Designing a minibinder against ADP-ribosyl-(dinitrogen reductase) hydrolase

The target is ADP-ribosyl-(dinitrogen reductase) hydrolase from Gammaproteobacteria, possibly just one domain of it: MGLKCSPQVKQKLAQRHGVSLEEVQECIANRTGKFLEDMREDHKSDPPTQWFIAETDSGRQLKIVFILKDGDVVVKTAYVPNEDEKRIYIKYA

The starting binder is: QRIRELIQRYIRRVERRIRRRYGARLVSIRVVFVRYDEGSRKYYFRLYVLYIDDDGDFTIETYQLVYDADTGELELFEWNPPLQ

Modelled complex:
Amino acid sequence: MGLKCSPQVKQKLAQRHGVSLEEVQECIANRTGKFLEDMREDHKSDPPTQWFIAETDSGRQLKIVFILKDGDVVVKTAYVPNEDEKRIYIKYA
Amino acid sequence: QRIRELIQRYIRRVERRIRRRYGARLVSIRVVFVRYDEGSRKYYFRLYVLYIDDDGDFTIETYQLVYDADTGELELFEWNPPLQ
């Protein structure tokens, strides 16, 4: 099982969100909550988009959005979550 | 102190093996100390290997390094976080 990321997504994470792929991996390694699915009907996909919130090794809290494909975690996006997203994650994960 | 130097020497040997294995595709190797378990007297490290795969995508594979302070042995395993 690997973490995969296209060059375009990696660049977007760095430029738009200030998030490195290493930080995404740290969040995966540090995760204690469940994965949640994006249940919005206009955003349904196959495989489904999933997300979680976790901390980097430095304590930075990030939301990681991904799909599972061929046994790998494929990153879609990652960014600092807002307060509503944190509240949802605490309630359901 | 001397245990720390011995562990670092073994880690460098593992890093050299990883560099040979991934070759020109390798971008970076990071080793992170995770914990020392007093009960088993084992040191746990996580090793992240960032490389470019055949499709041109960035990929990180994760390994666990376990150093046994009683035997002096270092073991390397593929490591996968729980998906639940």
């Amino acid at each position: 099982m690997g973490l995969k990321c296209s060059p375009q997504v990696k660049q977007k994470l760095a430029q738009r969100h200030g998030v490195s792929l290493e930080e995404v991996q740290e969040c995966i390694a540090n995760r204690t909550g469940k994965f949640l699915e994006d249940m919005r009907e206009d955003h349904k996909s196959d495989p489904p988009t999933q997300w979680f919130i976790a901390e980097t090794d430095s304590g930075r809290q990030l939301k990681i959005v991904f799909i599972l494909k061929d046994g790998d975690v494929v990153v879609k996006t990652a960014y600092v979550p807002n307060e509503d997203e944190k509240r949802i994650y605490i309630k359901y994960a | 102190q001397r245990i720390r130097e011995l562990i670092q020497r073994y880690i460098r040997r593992v890093e050299r093996r990883i560099r040979r294995r991934y070759g020109a595709r390798l971008v970076s190797i990071r080793v992170v100390f995770v914990r020392y378990d007093e009960g088993s007297r084992k040191y746990y490290f996580r090793l992240y290997v960032l490389y470019i795969d055949d499709d041109g995508d960035f990929t990180i594979e994760t390994y666990q390094l376990v150093y046994d302070a009683d035997t002096g042995e270092l073991e390397l395993f593929e490591w996968n976080p729980p998906l639940q």

Every structure here, and every verdict on whether a swap helps binding, harms it or leaves it alone, is computed rather than measured.

Q: In round 1, if I introduce D57W into the starting binder, does predicted binding go down?

A: No, it goes up. Binder Asp57, on the third strand, lies against target Cys5 alone, whereas Trp57 spreads across target Lys4, Cys5, Ser6 and Val74. A broad ring probably buries this patch better than a small, charged side chain can. Binder Gln84 loses its backbone hydrogen bond to target Arg31, but D57W is carried forward.

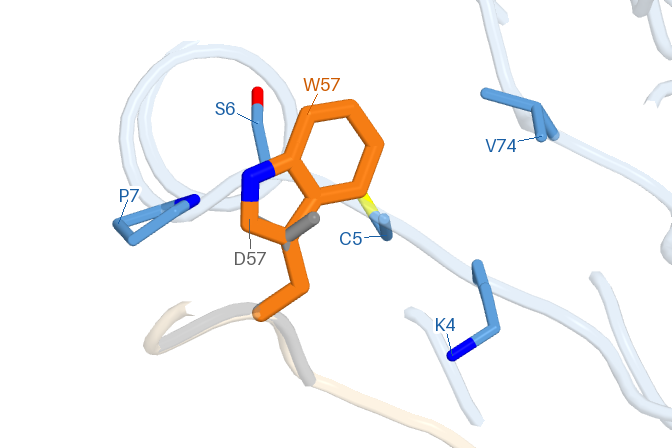
D57W beside target Lys4, Cys5, Ser6, Pro7 and Val74, with the old side chain gray, the new one orange and the target's residues blue. These views use one predicted model apiece and draw its polar contacts as dashes; a bond that most other predictions lack is treated as absent in the text.

Q: In round 2, is the W79M variant predicted to bind less or more avidly than the best design so far?

A: Much less avidly. Trp79, in the binder's C-terminal loop, rests on target Ala29, while Met79 only grazes target Met1. Binder Asn80 also slips off target Met1, and binder Pro81 off target Ile28, suggesting that the rigid ring helps seat the whole loop. Trp79 stays.

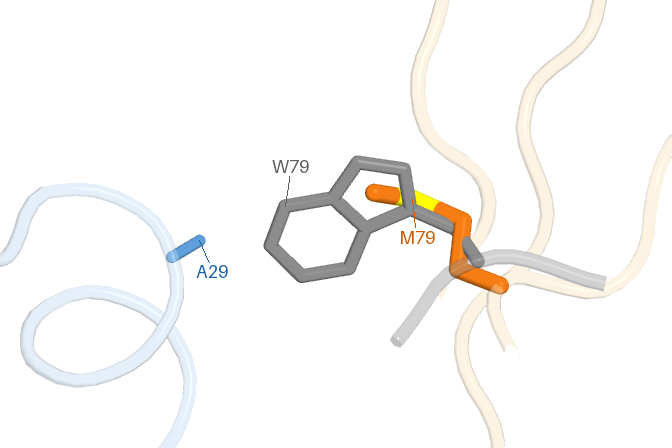
W79M, shown with target Ala29.

Q: For round 3, state whether P81A/L83R is predicted to be favourable or unfavourable for binding.

A: Strongly unfavourable. In the binder's loop, Pro81 nestles against target Met1 and Ile28, and Leu83 against target Phe35. Ala81 hardly reaches its partners, Arg83 finds no lasting contact, and binder Asn80 leaves target Met1. Removing a stiff ring and bringing a charge to a greasy surface could each be costly. Neither swap is kept.

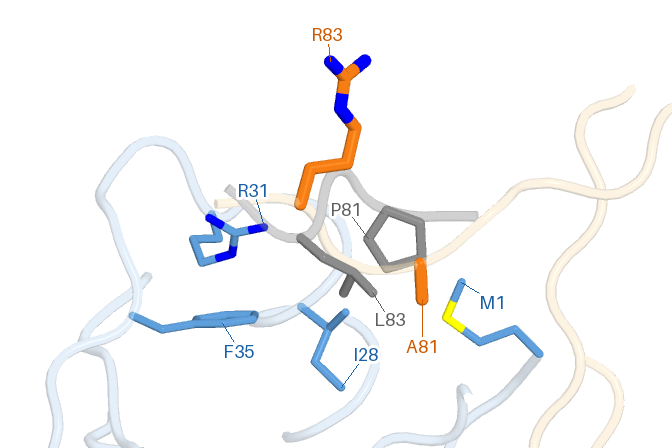
P81A/L83R, shown with target Met1, Ile28, Arg31 and Phe35.

Q: For round 4, explain how V32T/I60V changes modelled binding.

A: It erodes binding. On the binder's third strand, Val60 keeps Ile60's backbone hydrogen bond to target Leu3 and its contacts with target Leu3, Leu21 and Gln25. On the first strand, Thr32 only brushes target Asp57, as Val32 does, and binder Leu83 even gains a contact with target Met1. The contacts do not explain the loss, and the pair is dropped.

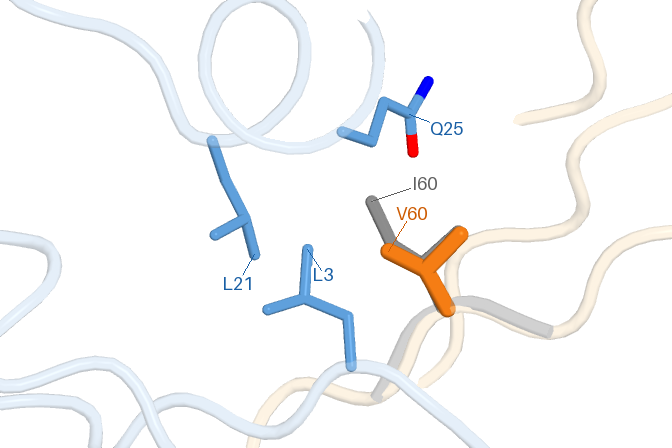
I60V, shown with target Leu3, Leu21 and Gln25.

Q: For round 5, predict the direction in which D53E/F58M/T62D shifts affinity.

A: Downward; affinity likely drops steeply. On the binder's second strand, the longer Glu53 loses Asp53's salt bridge to target Lys4. On the third, Met58 keeps the backbone bond to target Cys5 and the contact with Lys10 but trades target Pro7 for Leu21, and Asp62 gives up Thr62's hydrogen bond to target Gln25. The binder's loop loosens too. No single swap can be blamed, and all are discarded.

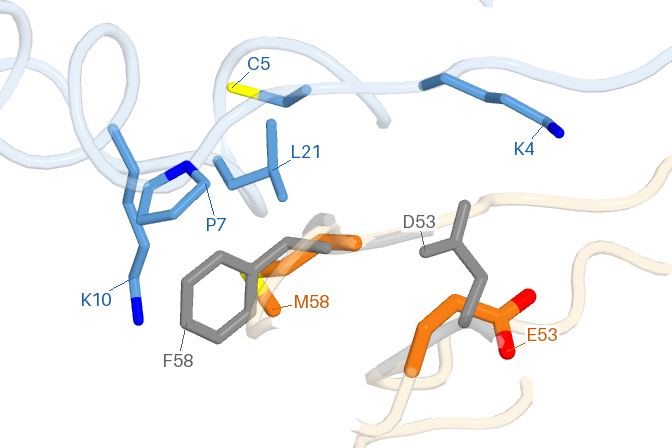
D53E and F58M, shown with target Lys4, Cys5, Pro7, Lys10 and Leu21.

Q: In round 6, is predicted binding lower or higher after T62S/L83M?

A: Higher. Binder Met83 keeps Leu83's contact with target Phe35 and adds target Met1 and Val73, plausibly because a long, flexible, nonpolar chain can mould itself to them. Binder Ser62 loses the hydrogen bond to target Gln25, while binder Thr59 gains one to target Lys4. The credit belongs to the pair, and both join Trp57 in the best design so far.

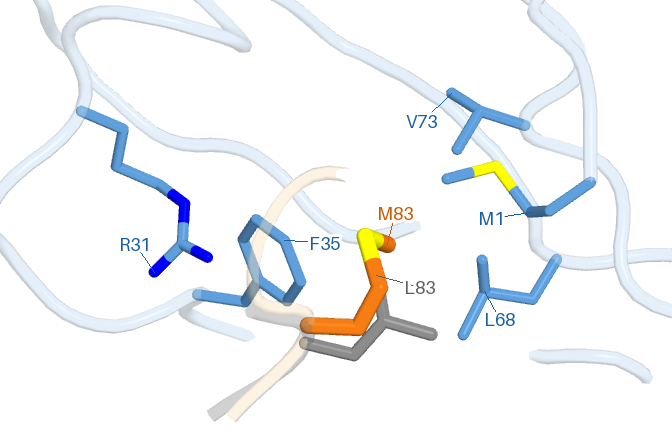
L83M, shown with target Met1, Arg31, Phe35, Leu68 and Val73.

Q: In round 7, if I introduce V32F/P82R, does predicted binding go down?

A: Yes, it drops. Binder Phe32 is no more engaged with target Asp57 than Val32 is, and Arg82 keeps the loop's backbone hydrogen bond to target Arg31. Binder Met83 shifts from target Val73 to Leu68. The contacts say little, though losing proline may leave the loop floppier. Both swaps are set aside.

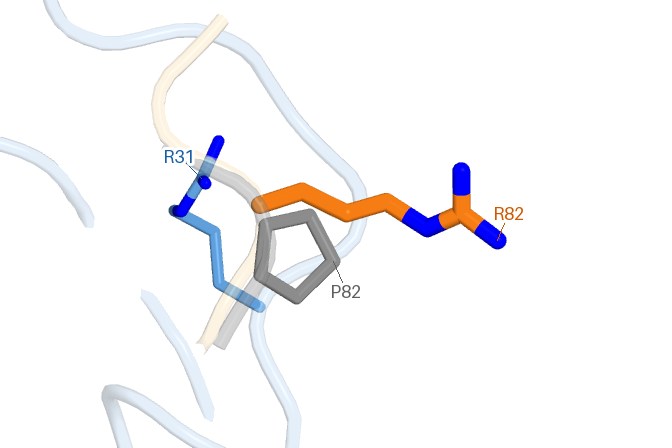
P82R, shown with target Arg31.

Q: In round 8, should the R30K/L50V variant bind less or more avidly than the best design so far?

A: Much less avidly, by prediction. Arg30, on the binder's first strand, forms salt bridges with target Glu26 and Asp57; Lys30 pairs with target Glu22 and Glu26 instead. On the second strand, Val50 loses Leu50's light touch on target Leu21 and Glu22, and the bond from binder Thr59 to target Lys4 disappears. Keeping a positive charge at position 30 is apparently not enough to protect this pair, which is dropped.

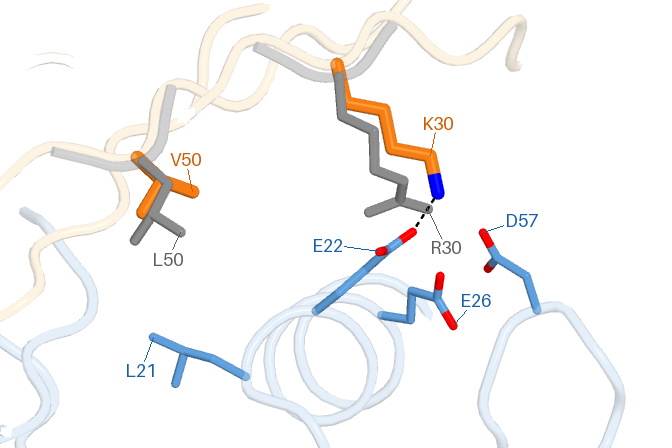
R30K/L50V, shown with target Leu21, Glu22, Glu26 and Asp57.

Q: For round 9, state whether M83W is expected to be favourable or unfavourable for binding.

A: Unfavourable. Binder Trp83 meets the same target residues as Met83, namely Met1, Phe35 and Val73, while binder Thr59 loses its hydrogen bond to target Lys4. The stiff ring may fit this surface less comfortably than a pliable chain. Met83 stays.

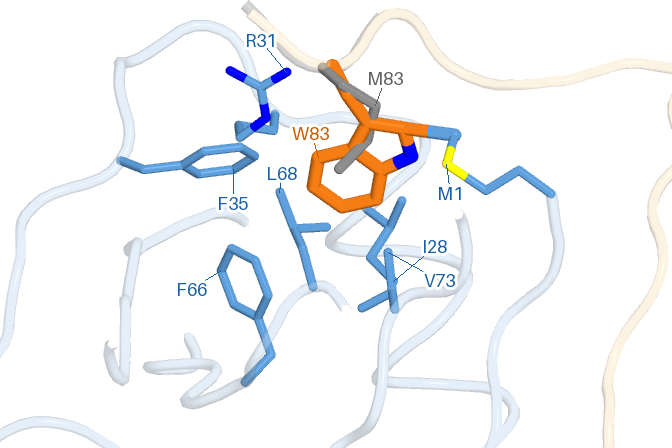
M83W, shown with target Met1, Phe35, Val73 and nearby residues.

Q: For round 10, explain briefly how P81D/P82A changes modelled binding.

A: It erodes binding severely. Binder Asp81 abandons Pro81's contacts with target Met1 and Ile28, and Ala82 loses the backbone bond to target Arg31. Binder Trp79 comes off target Ala29, and new contacts made by binder Met83 do not compensate. The adjacent prolines probably hold the loop in shape, and a carboxylate is a poor match for nonpolar partners. Both prolines remain.

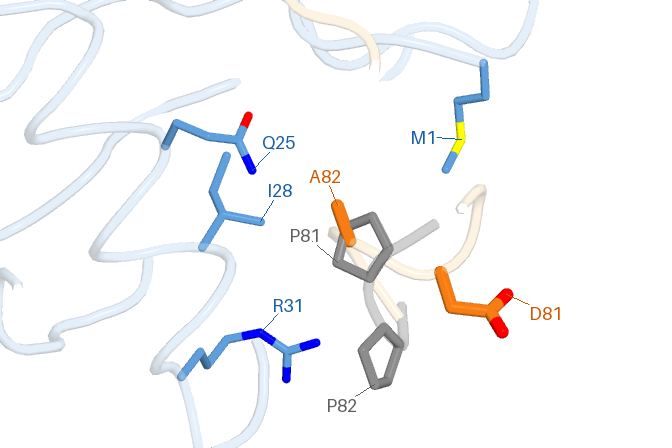
P81D/P82A, shown with target Met1, Gln25, Ile28 and Arg31.

Q: For round 11, predict the direction in which N80G shifts affinity.

A: Downward; affinity likely falls a long way. Asn80 in the binder's loop leans on target Met1, which Gly80 scarcely reaches, and binder Thr59 loses its bond to target Lys4. Glycine removes the side chain and frees the backbone, and either could unsettle the loop. Asn80 is retained.

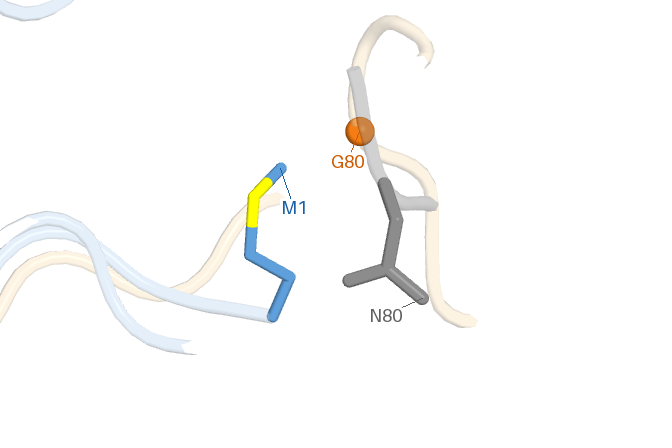
N80G, shown with target Met1.

Q: In round 12, is predicted binding lower or higher after W57D/M83W?

A: Much lower. Binder Trp83 now touches target Ile28, Phe66 and Leu68 as well as Met1, Phe35 and Val73, but binder Asp57 only skims the strand region that Trp57 covers, and binder Pro81 leaves target Met1. M83W alone costs less in round 9, so the extra damage points to losing Trp57, in agreement with round 1. Neither swap is kept.

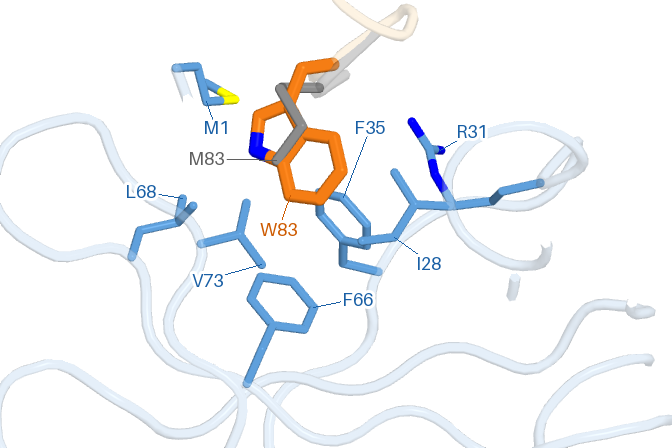
M83W, shown with target Met1, Ile28, Phe35, Phe66, Leu68 and Val73.

Q: In round 13, if I introduce M83Y, does predicted binding go down?

A: Yes, it drops. Binder Tyr83 keeps Met83's contacts with target Met1 and Phe35 but exchanges target Val73 for Leu68. As with tryptophan, a ring seems to suit this spot less well than methionine in the current design. The swap is not adopted.

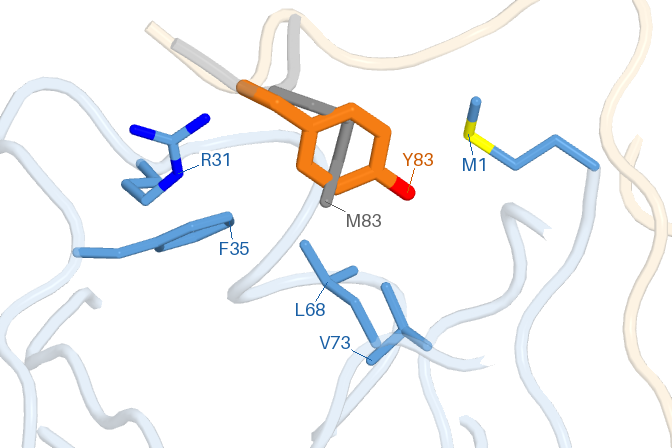
M83Y, shown with target Met1, Arg31, Phe35, Leu68 and Val73.

Q: In round 14, is the R30V/F58D variant modelled to bind less or more avidly than the best design so far?

A: Less avidly. Binder Val30 forfeits Arg30's salt bridges to target Glu26 and Asp57. Binder Asp58 keeps the backbone bond to target Cys5 and gains a salt bridge to target Lys10, but loses Phe58's contact with target Pro7. The new ion pair apparently cannot repay the combined loss of an arginine and an aromatic ring, so the pair is discarded.

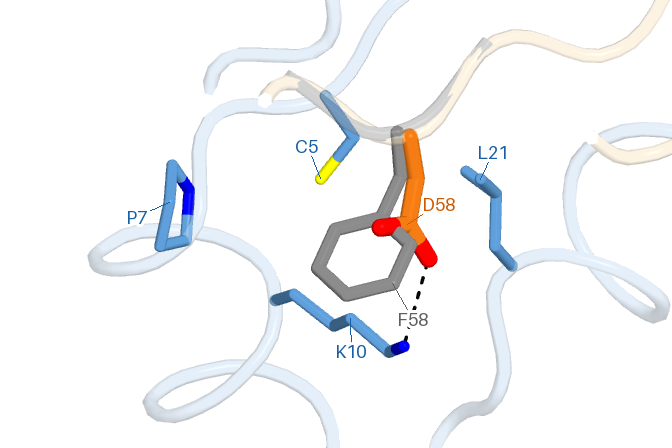
F58D, shown with target Cys5, Pro7, Lys10 and Leu21.

Q: For round 15, state whether P82N is predicted to be favourable or unfavourable for binding.

A: Unfavourable. Binder Asn82 preserves the backbone hydrogen bond to target Arg31, yet binder Asn80 loses its hold on target Met1. This lone swap supports the inference from rounds 7 and 10 that Pro82 matters for shaping the loop. Pro82 stays.

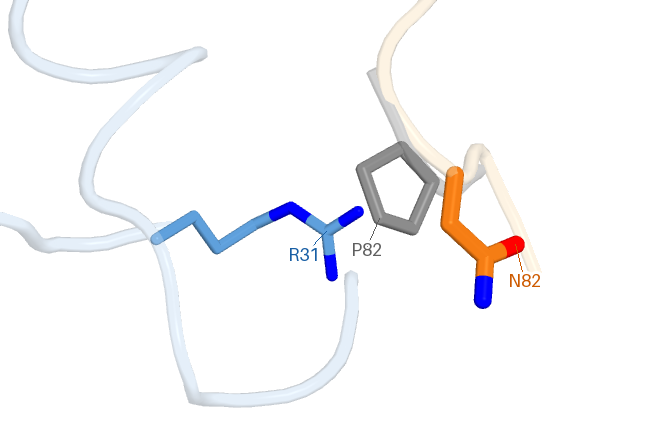
P82N, shown with target Arg31.

Q: For round 16, explain how F58Y/I60G/M83Y changes modelled binding.

A: It boosts binding. Binder Tyr58 keeps Phe58's contacts and also lies against target Cys5 and Leu21. Gly60 sheds Ile60's side-chain contacts with target Leu3, Leu21 and Gln25 but keeps the backbone bond to Leu3. In the loop, Tyr83 leaves Met83's nonpolar patch for target Arg31, and Pro81 lets go of target Met1 and Ile28.

Elsewhere, binder Ser28 and Arg30 engage target Glu22, and binder Arg46 meets target Ala29. Removing bulk at position 60 may let the sheet settle differently against the target's helix. Since M83Y alone loses ground, the gain probably depends on the strand swaps, though neither is isolated. All three are carried forward.

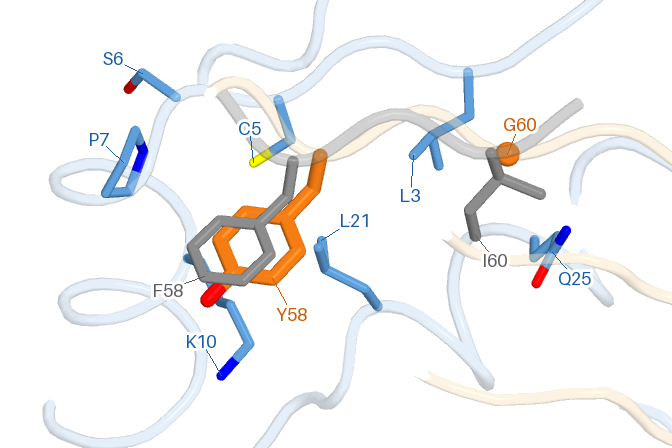
F58Y and I60G, shown with target Leu3, Cys5, Pro7, Lys10, Leu21 and Gln25.

Q: For round 17, predict the direction in which R46H shifts affinity.

A: Downward; affinity likely drops. Arg46, on the binder's second strand, lies along target Ala29 and hydrogen-bonds to target Asn30. His46 only grazes them, probably because it lacks arginine's reach. A new contact between binder Leu50 and target Gln25 does not make up the difference, and Arg46 remains.

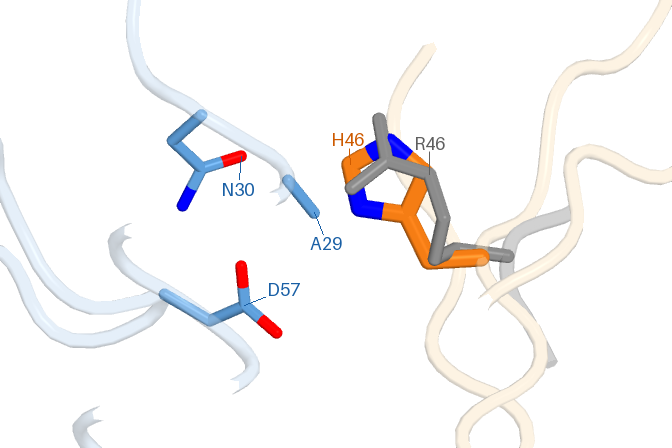
R46H, shown with target Ala29, Asn30 and Asp57.

Q: In round 18, is predicted binding lower or higher after L50Y?

A: Lower. Binder Tyr50 keeps Leu50's contact with target Leu21 and adds target Glu22. However, binder Ser28 loses its hydrogen bond to that glutamate, and binder Tyr58 no longer leans on target Cys5. The larger ring may crowd its neighbours, so Leu50 stays.

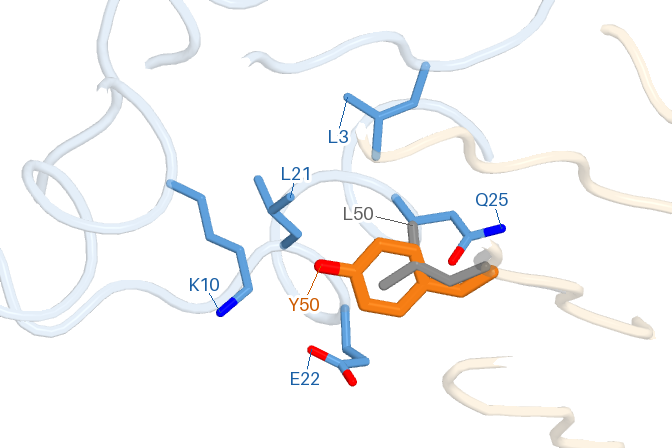
L50Y, shown with target Leu3, Lys10, Leu21, Glu22 and Gln25.

Q: In round 19, if I introduce V14L/N80D, does predicted binding go down?

A: No, it holds about steady. Position 14, in the binder's helix, has no lasting target contact as valine or leucine. Binder Asp80 keeps Asn80's hydrogen bond to the backbone of target Met1, though it nestles less closely, and binder Arg46 gains a salt bridge to target Asp57. Aspartate's similar shape may explain why it is tolerated. With no clear gain, the pair is not adopted.

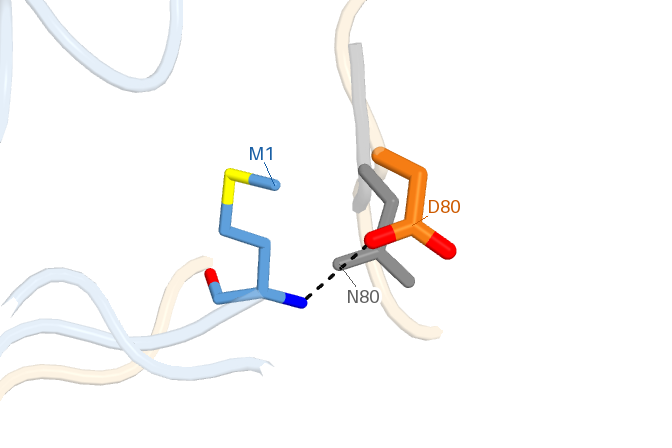
N80D, shown with target Met1.

The best design overall comes from round 16 and differs from the start by D57W/F58Y/I60G/T62S/L83Y. It is predicted to bind far better than the starting design, with a confidently modelled interface.

Its sequence is: QRIRELIQRYIRRVERRIRRRYGARLVSIRVVFVRYDEGSRKYYFRLYVLYIDDDGWYTGESYQLVYDADTGELELFEWNPPYQ

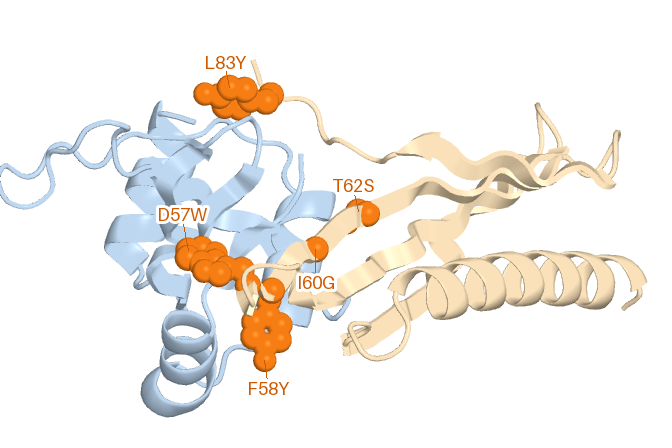
The whole final complex, with the target pale blue, the binder pale orange and the side chains that differ from the start as orange spheres.

The predictions favour a binder whose third strand pairs with the target's N-terminal strand, through backbone bonds from binder positions 58 and 60 to target Cys5 and Leu3. They favour tryptophan at binder position 57, covering target Lys4 to Ser6 and Val74, and an aromatic ring at 58, beside target Pro7 and Lys10. Position 60 can be as small as glycine, at least alongside Tyr58 and Tyr83. Binder Asp53 and Thr59 supply polar partners for target Lys4.

Along the target's helix, the favoured binder has Ser28 and Arg30 facing target Glu22 and Glu26, a long Arg46 reaching target Ala29 and Asn30, Tyr48 lying across target Gln25, Glu26 and Ala29, and a medium-sized Leu50 against target Leu21.

In the binder's loop, the predictions favour tryptophan at 79 over target Ala29, asparagine or aspartate at 80 bonding to target Met1, and prolines at 81 and 82. Position 83 depends on context: methionine does best in the nonpolar patch around target Phe35, while tyrosine rests on target Arg31 in the final design. The changes to avoid are those that make this loop more flexible, bring charge to its nonpolar contacts, shrink Trp57 or Arg46, or add bulk simply to touch more of the target.